# A nanobody against an RNA polymerase alpha C-terminal domain protein

The target, a DNA-directed RNA polymerase subunit alpha C-terminal domain-containing protein from Paraburkholderia: MNGRVVEFERLESLGLPLRVENCLRSDGLWFIYELCERTEAELRTLRGMGDTSIRSIREALARRGLSLAQ

The starting nanobody: QVQLQESGGGLVQAGGSLRLSCAASGHISSIYRIGWFRQAPGKEREFVGAINIASGVTSYADSVKDRFTISRDNAKNTVYLEMNNLKPEDTAVYYCAANIVVPLPDGRTITRWYWGQGTQVTVSS

Computed backbone of the complex, before any changes:
């Protein structure tokens, strides 16, 4: 379900809360395609990545017709 | 493993030009993209530009779009960043990074960034 990913579109364009965006960037994610490669379980291993953060990520991706990996 | 060697950094006057090189060696068949990033003192690392190795598609940050060009020499496994009309705000450590395809045991593939050591670019006014 990730056919709409623009190859070099950056995470910042998702409009995530800054704390969530910083958490993803500190784990080495720069682009939307990288986020779509990760499962929720993998993201939850990051410090500070709980239910609220995951919900905001899923909602932001869903607005673009995108999703986390399964 | 993949190894990256940056070169070409230095001191240049505003309005000048530099060409950075990023030579890749090792398991280079796993490299999907090469990117250039930069970090000025006291600032977060920022994206400069990147190239998809197979397709040749490039992308640039808006701040450098009309001044910087990425090209490649596949025979030498080298990517270049040509920087023109340099400004003092371009002063930073420039990093080459390789986006490596990593197959996972569960059948998925992900990508990871492997970073070079960085090369200093200083633009004097």
């Amino acid at each position: 379900m990730n056919g709409r990913v623009v190859e070099f579109e950056r995470l910042e364009s998702l409009g995530l809360p800054l704390r969530v965006e910083n958490c993803l960037r500190s784990d080495g994610l720069w682009f939307i395609y990288e986020l779509c490669e990760r499962t929720e379980a993998e993201l939850r291993t990051l410090r500070g990545m709980g239910d609220t953060s995951i919900r905001s990520i899923r909602e932001a991706l869903a607005r673009r017709g995108l999703s986390l990996a399964q | 493993q993949v190894q990256l060697q940056e070169s070409g950094g230095g001191l240049v006057q505003a309005g000048g030009s530099l060409r950075l090189s990023c030579a890749a060696s090792g398991h280079i068949s796993s490299i999907y993209r090469i990117g250039w990033f930069r970090q000025a003192p006291g600032k977060e690392r920022e994206f400069v530009g990147a190239i998809n190795i197979a397709s040749g598609v490039t992308s640039y940050a808006d701040s450098v779009k009309d001044r910087f060009t990425i090209s490649r020499d596949n025979a030498k496994n080298t990517v270049y960043l040509e920087m023109n009309n340099l400004k003092p705000e371009d002063t930073a450590v420039y990093y080459c990074a390789a986006n490596i395809v990593v197959p996972l045991p569960d059948g998925r593939t992900i990508t990871r960034w492997y970073w070079g050591q960085g090369t200093q670019v200083t633009v004097s006014s």

The site comprised the target's helical Y33, E34, E37 and E42, together with loop residues including E7, F8, R10, W30 and F31. The binder's CDR1 and CDR2 faced target E7 and F8, its framework covered R10, W30 and F31, and CDR3 lay along the helical glutamates. Numbering is sequential along each chain and follows no antibody scheme. All structures and binding outcomes were computed, and none was measured.

## CDR2 and CDR3 at opposite ends of the site

The first step made V57L+R108S. Binder V57 in CDR2 had grazed target E7 and F8, while R108 in CDR3 had formed a salt bridge with E42 and a hydrogen bond to the backbone of E37. Should the pair be adopted, the prediction ran, the target would be held far more weakly. No reliable binding mode emerged. Serine lacks arginine's reach and charge, which suggested one cause, but the larger leucine could also have contributed.

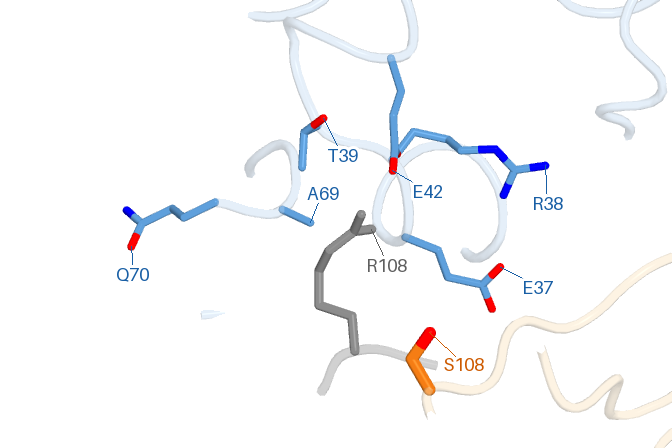
R108S, overlaid on the earlier pose near target E37 and E42, with the old side chain gray, the new one orange and target residues blue. Here and below, any dashes link polar atoms that lie close in one sampled model; the description keeps to bonds found in a majority of the models.

Next came I51N+T111D. Binder I51 in CDR2 had brushed target F8, and T111 in CDR3 had rested against E37, hydrogen-bonding to it through both backbone and side chain. The pair lowered predicted affinity sharply and left the complex poorly defined. Aspartate may have been repelled by the glutamate, and asparagine may have unsettled CDR2; the effects could not be separated.

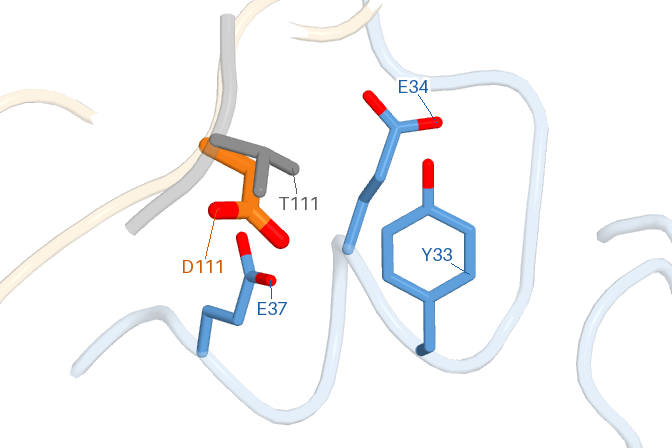
T111D, overlaid on the earlier pose near target Y33, E34 and E37.

S59R replaced a small CDR2 residue that lay against target F8. Taken alone, this variant seemed likely, by computation, to bind far less tightly than the running best. It could not be placed with confidence, perhaps because there was little room beside the aromatic ring.

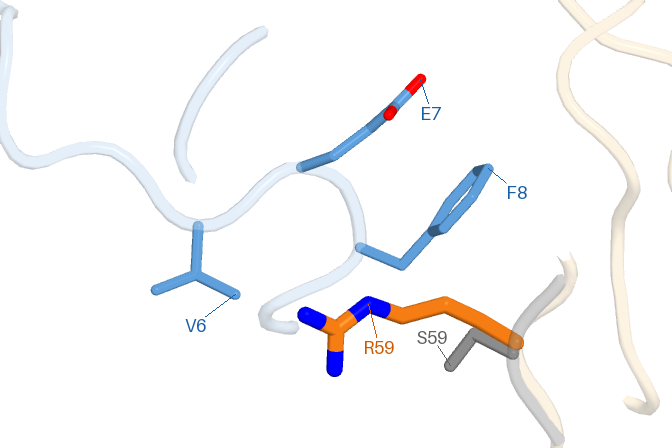
S59R, overlaid on the earlier pose near target E7 and F8.

S55T altered a CDR2 position with no consistent target contact. With it introduced, predicted affinity rose, and the variant became the running best. T55 lightly touched target E7. The added methyl group may have steadied the loop, since so faint a contact explained little.

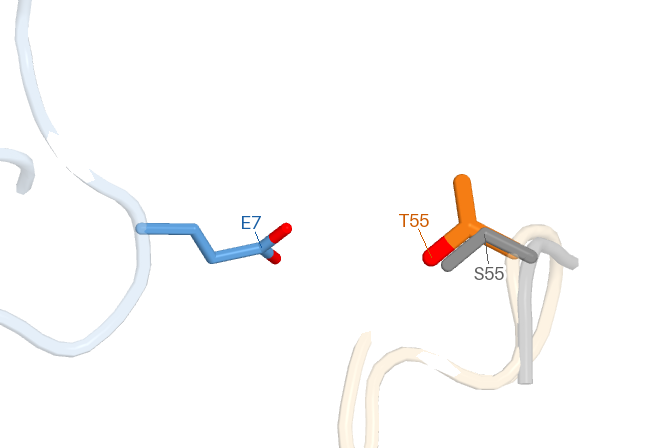
S55T beside target E7.

## CDR3 and the target's helical face

R112N removed a binder arginine that sat near the like-charged target R38. Were it adopted, the target would be expected to be held far more weakly. No dependable pose was found, despite the apparent relief of repulsion. The contacts did not explain this, although R112 may have supported the shape of CDR3.

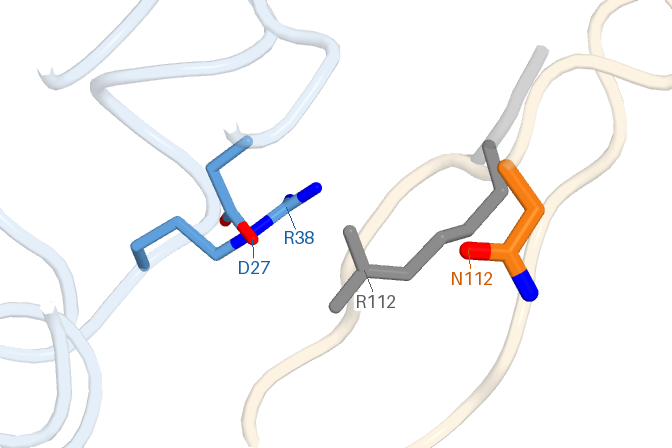
R112N, overlaid on the earlier pose near target D27 and R38.

N99P changed a residue near the base of CDR3 that hydrogen-bonded to target Y33. The mutation cut predicted affinity severely, leaving the binder's position uncertain. Proline cannot donate a hydrogen bond and restricts the backbone, and either property could have been responsible.

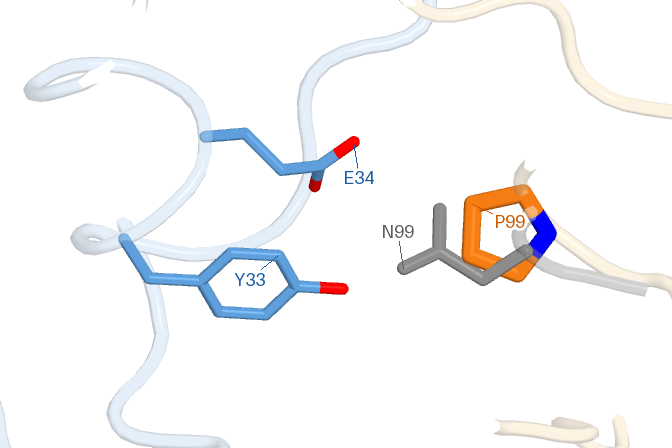
N99P, overlaid on the earlier pose near target Y33 and E34.

T111Q returned to the binder threonine that nestled against target E37 and hydrogen-bonded to it. On its own, the variant was predicted to bind much less tightly than the running best, and it yielded no convincing complex. Glutamine is neutral and polar but longer, so a close fit probably mattered here as well as charge.

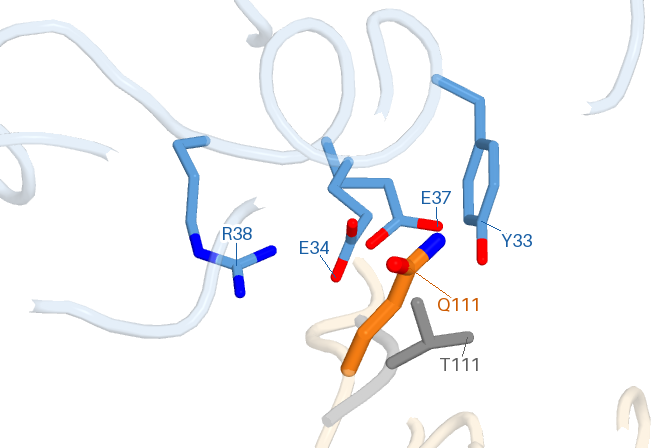
T111Q, overlaid on the earlier pose near target Y33, E34, E37 and R38.

V101R+T109I changed two CDR3 residues that had no lasting contact with the target. With both introduced, computed affinity rose, and they joined S55T in the running best. Neither new side chain engaged the target consistently, though binder R33 packed against target E7, as it had at the start. Loop shape or added positive charge near an acidic surface may have helped, but neither mutation could be credited alone.

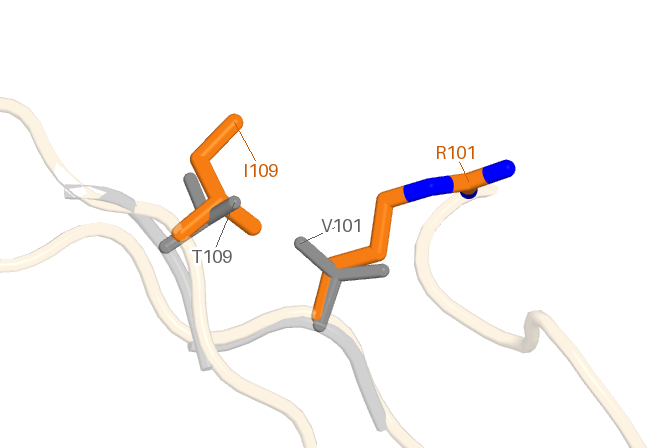
V101R+T109I, with no target residue close enough to be drawn.

R108H revisited the binder arginine that bridged to target E42 and bonded to the E37 backbone. Should it be adopted, the modelling indicated, the target would be held more weakly. H108 kept the backbone hydrogen bond but lost the salt bridge. As with the earlier serine, a shorter, largely uncharged side chain seemed a poor partner for E42.

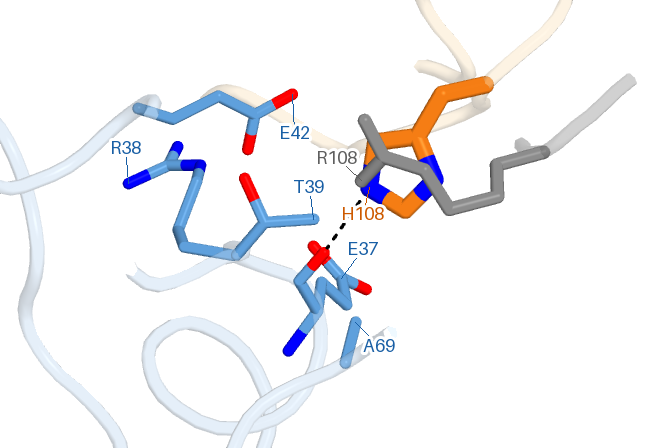
R108H near target E37 and E42.

T111I exchanged the hydroxyl-bearing binder residue at target E37 for a hydrocarbon that was also beta-branched. It lowered predicted affinity steeply, and no trustworthy arrangement appeared. Together with the aspartate and glutamine variants, this suggested that the position needed both threonine's compactness and its hydroxyl.

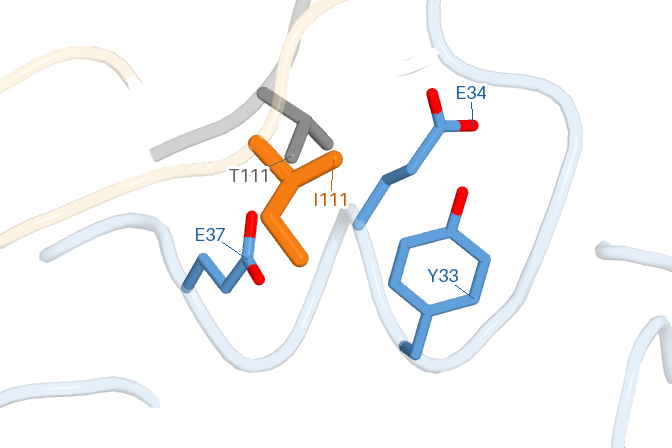
T111I, overlaid on the earlier pose near target Y33, E34 and E37.

## The aromatic patch and target E7

S59T added a methyl group to the binder serine lying on target F8. By itself, the variant was expected to bind far less tightly than the running best. T59 still met F8, so the contacts did not account for the loss. Since arginine had also fared badly, the position probably tolerated little extra bulk.

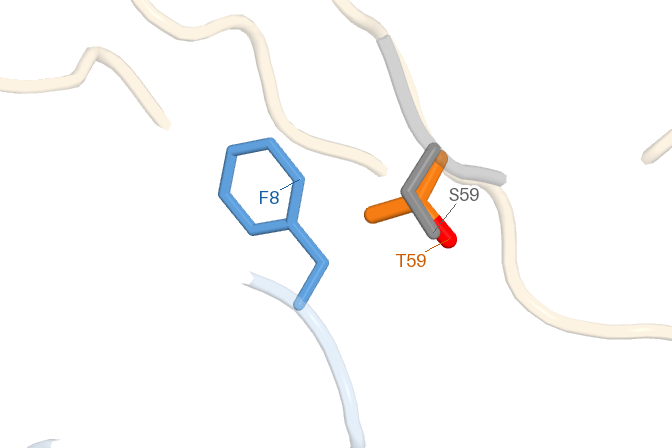
S59T beside target F8.

N52K+W113Y followed. Binder N52 in CDR2 had touched and hydrogen-bonded to target E7, while W113 in CDR3 had leaned on F31 and donated a hydrogen bond to E34. With the pair introduced, predicted affinity fell a long way, and the pose became unreliable. Lysine may have been too long despite its complementary charge, or tyrosine may have failed to reproduce the indole's packing and bonding.

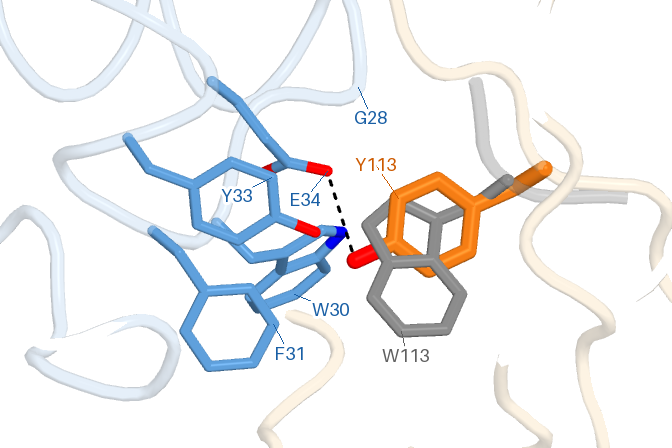
W113Y, overlaid on the earlier pose near target W30, F31 and E34.

R33L replaced a CDR1 arginine that lay against target E7, F8 and Y33, with a salt bridge to E7 and a hydrogen bond to Y33. Should it be adopted, the target was predicted to be held more tightly, and it was carried into the running best. L33 kept the packing with F8 and Y33. Binder Y32 now hydrogen-bonded to E7, both it and T111 met target Y33, and N52 lost its packing against E7. Leucine probably suited the aromatic rings better, while Y32 took over as a polar partner for the glutamate.

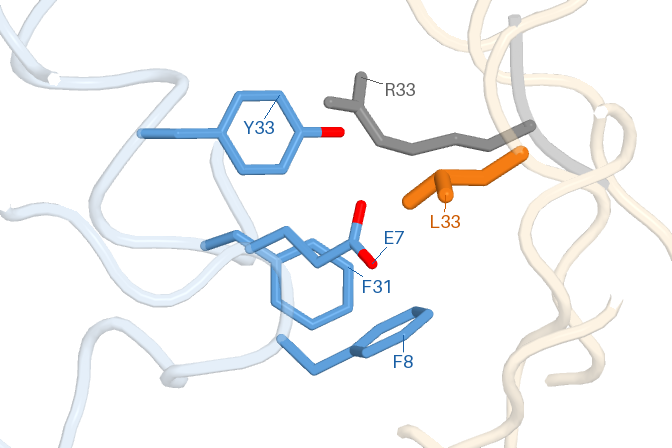
R33L among target E7, F8, F31 and Y33.

Y32M changed that neighbouring CDR1 tyrosine, which bonded to target E7 and rested on Y33. The mutation lowered predicted affinity. M32 still touched target Y33, and binder N52 gained contact with F8, but position 32 no longer bonded to E7. The tyrosine hydroxyl therefore seemed to matter.

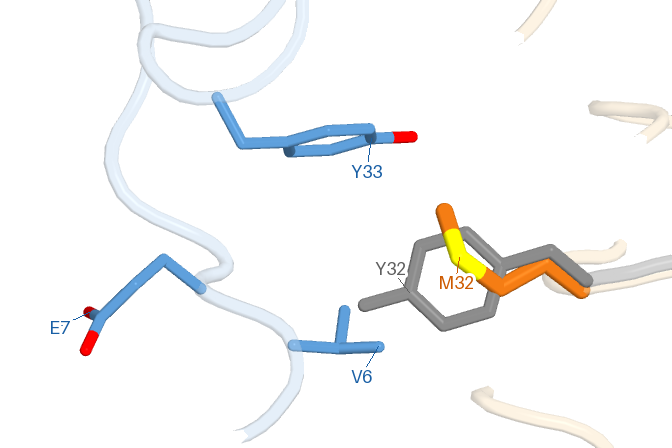
Y32M near target E7 and Y33.

V57A+I110V trimmed binder V57, now seated against target F8, and I110, which lay on E37. The variant was computed to bind about as tightly as the running best and was not kept. Both smaller residues retained their partners, and binder L33 gained contact with target F31. The deleted carbons apparently contributed little.

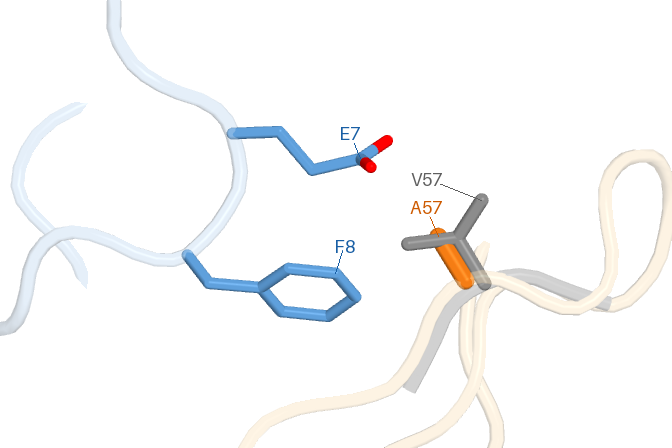
V57A near target E7 and F8, in the variant also carrying I110V.

V57A was then made alone, again shortening the CDR2 valine on target F8. With it introduced, predicted affinity held roughly steady, and the running best was unchanged. A57 still reached F8, suggesting that a methyl group sufficed and that the preceding pair had concealed no large opposing effects.

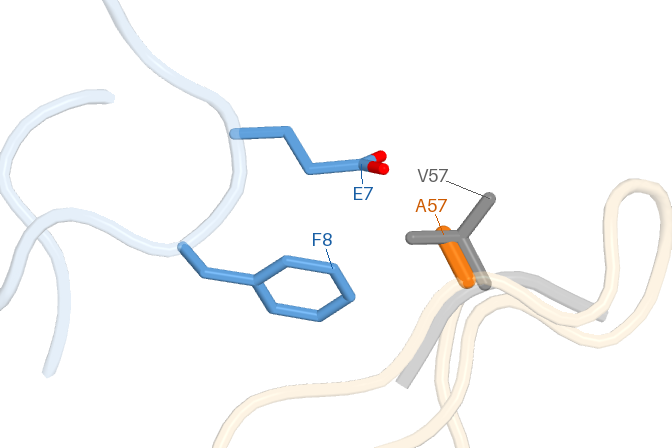
V57A alone near target E7 and F8.

## The whole interface

The best design carried R33L+S55T+V101R+T109I. It had a confidently modelled interface and was predicted to bind far better than the starting nanobody.

Its sequence: QVQLQESGGGLVQAGGSLRLSCAASGHISSIYLIGWFRQAPGKEREFVGAINIATGVTSYADSVKDRFTISRDNAKNTVYLEMNNLKPEDTAVYYCAANIRVPLPDGRIITRWYWGQGTQVTVSS

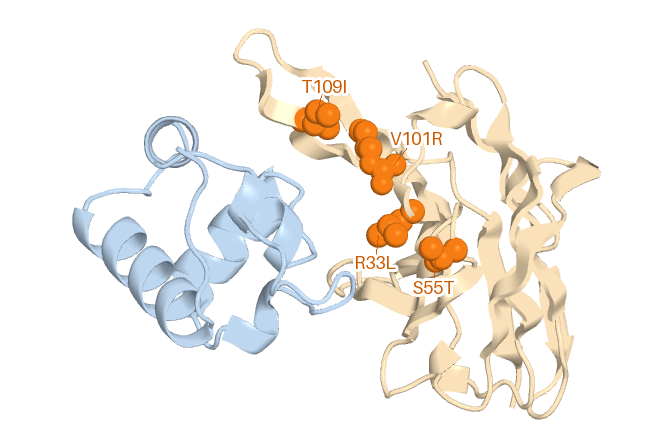
The whole final complex, with the target pale blue, the binder pale orange and side chains that differ from the start as orange spheres.

The predictions favored hydrophobic cover for the target's aromatic residues and precisely placed partners for its glutamates. At target F8 and Y33, they favored leucine over arginine at binder position 33, with serine at 59 and valine or alanine at 57. Binder Y32 and N52 supplied hydrogen bonds to target E7, and N99 supplied one to target Y33. Along the helical face, the preferred binder residues were threonine at 111 for target E37 and arginine at 108 for E42, with W113 spanning W30, F31 and E34, although N52 and W113 were only changed together. The binder's framework residues F37, R45, F47 and W115 covered target W30 but went untested.

The predictions also favored keeping binder T55, the R101 and I109 pair, and R112, for reasons the contacts left unclear. They argued against extra bulk at binder position 59, proline at 99, loss of the hydroxyl at 32 or the charge at 108, and every replacement tried for T111.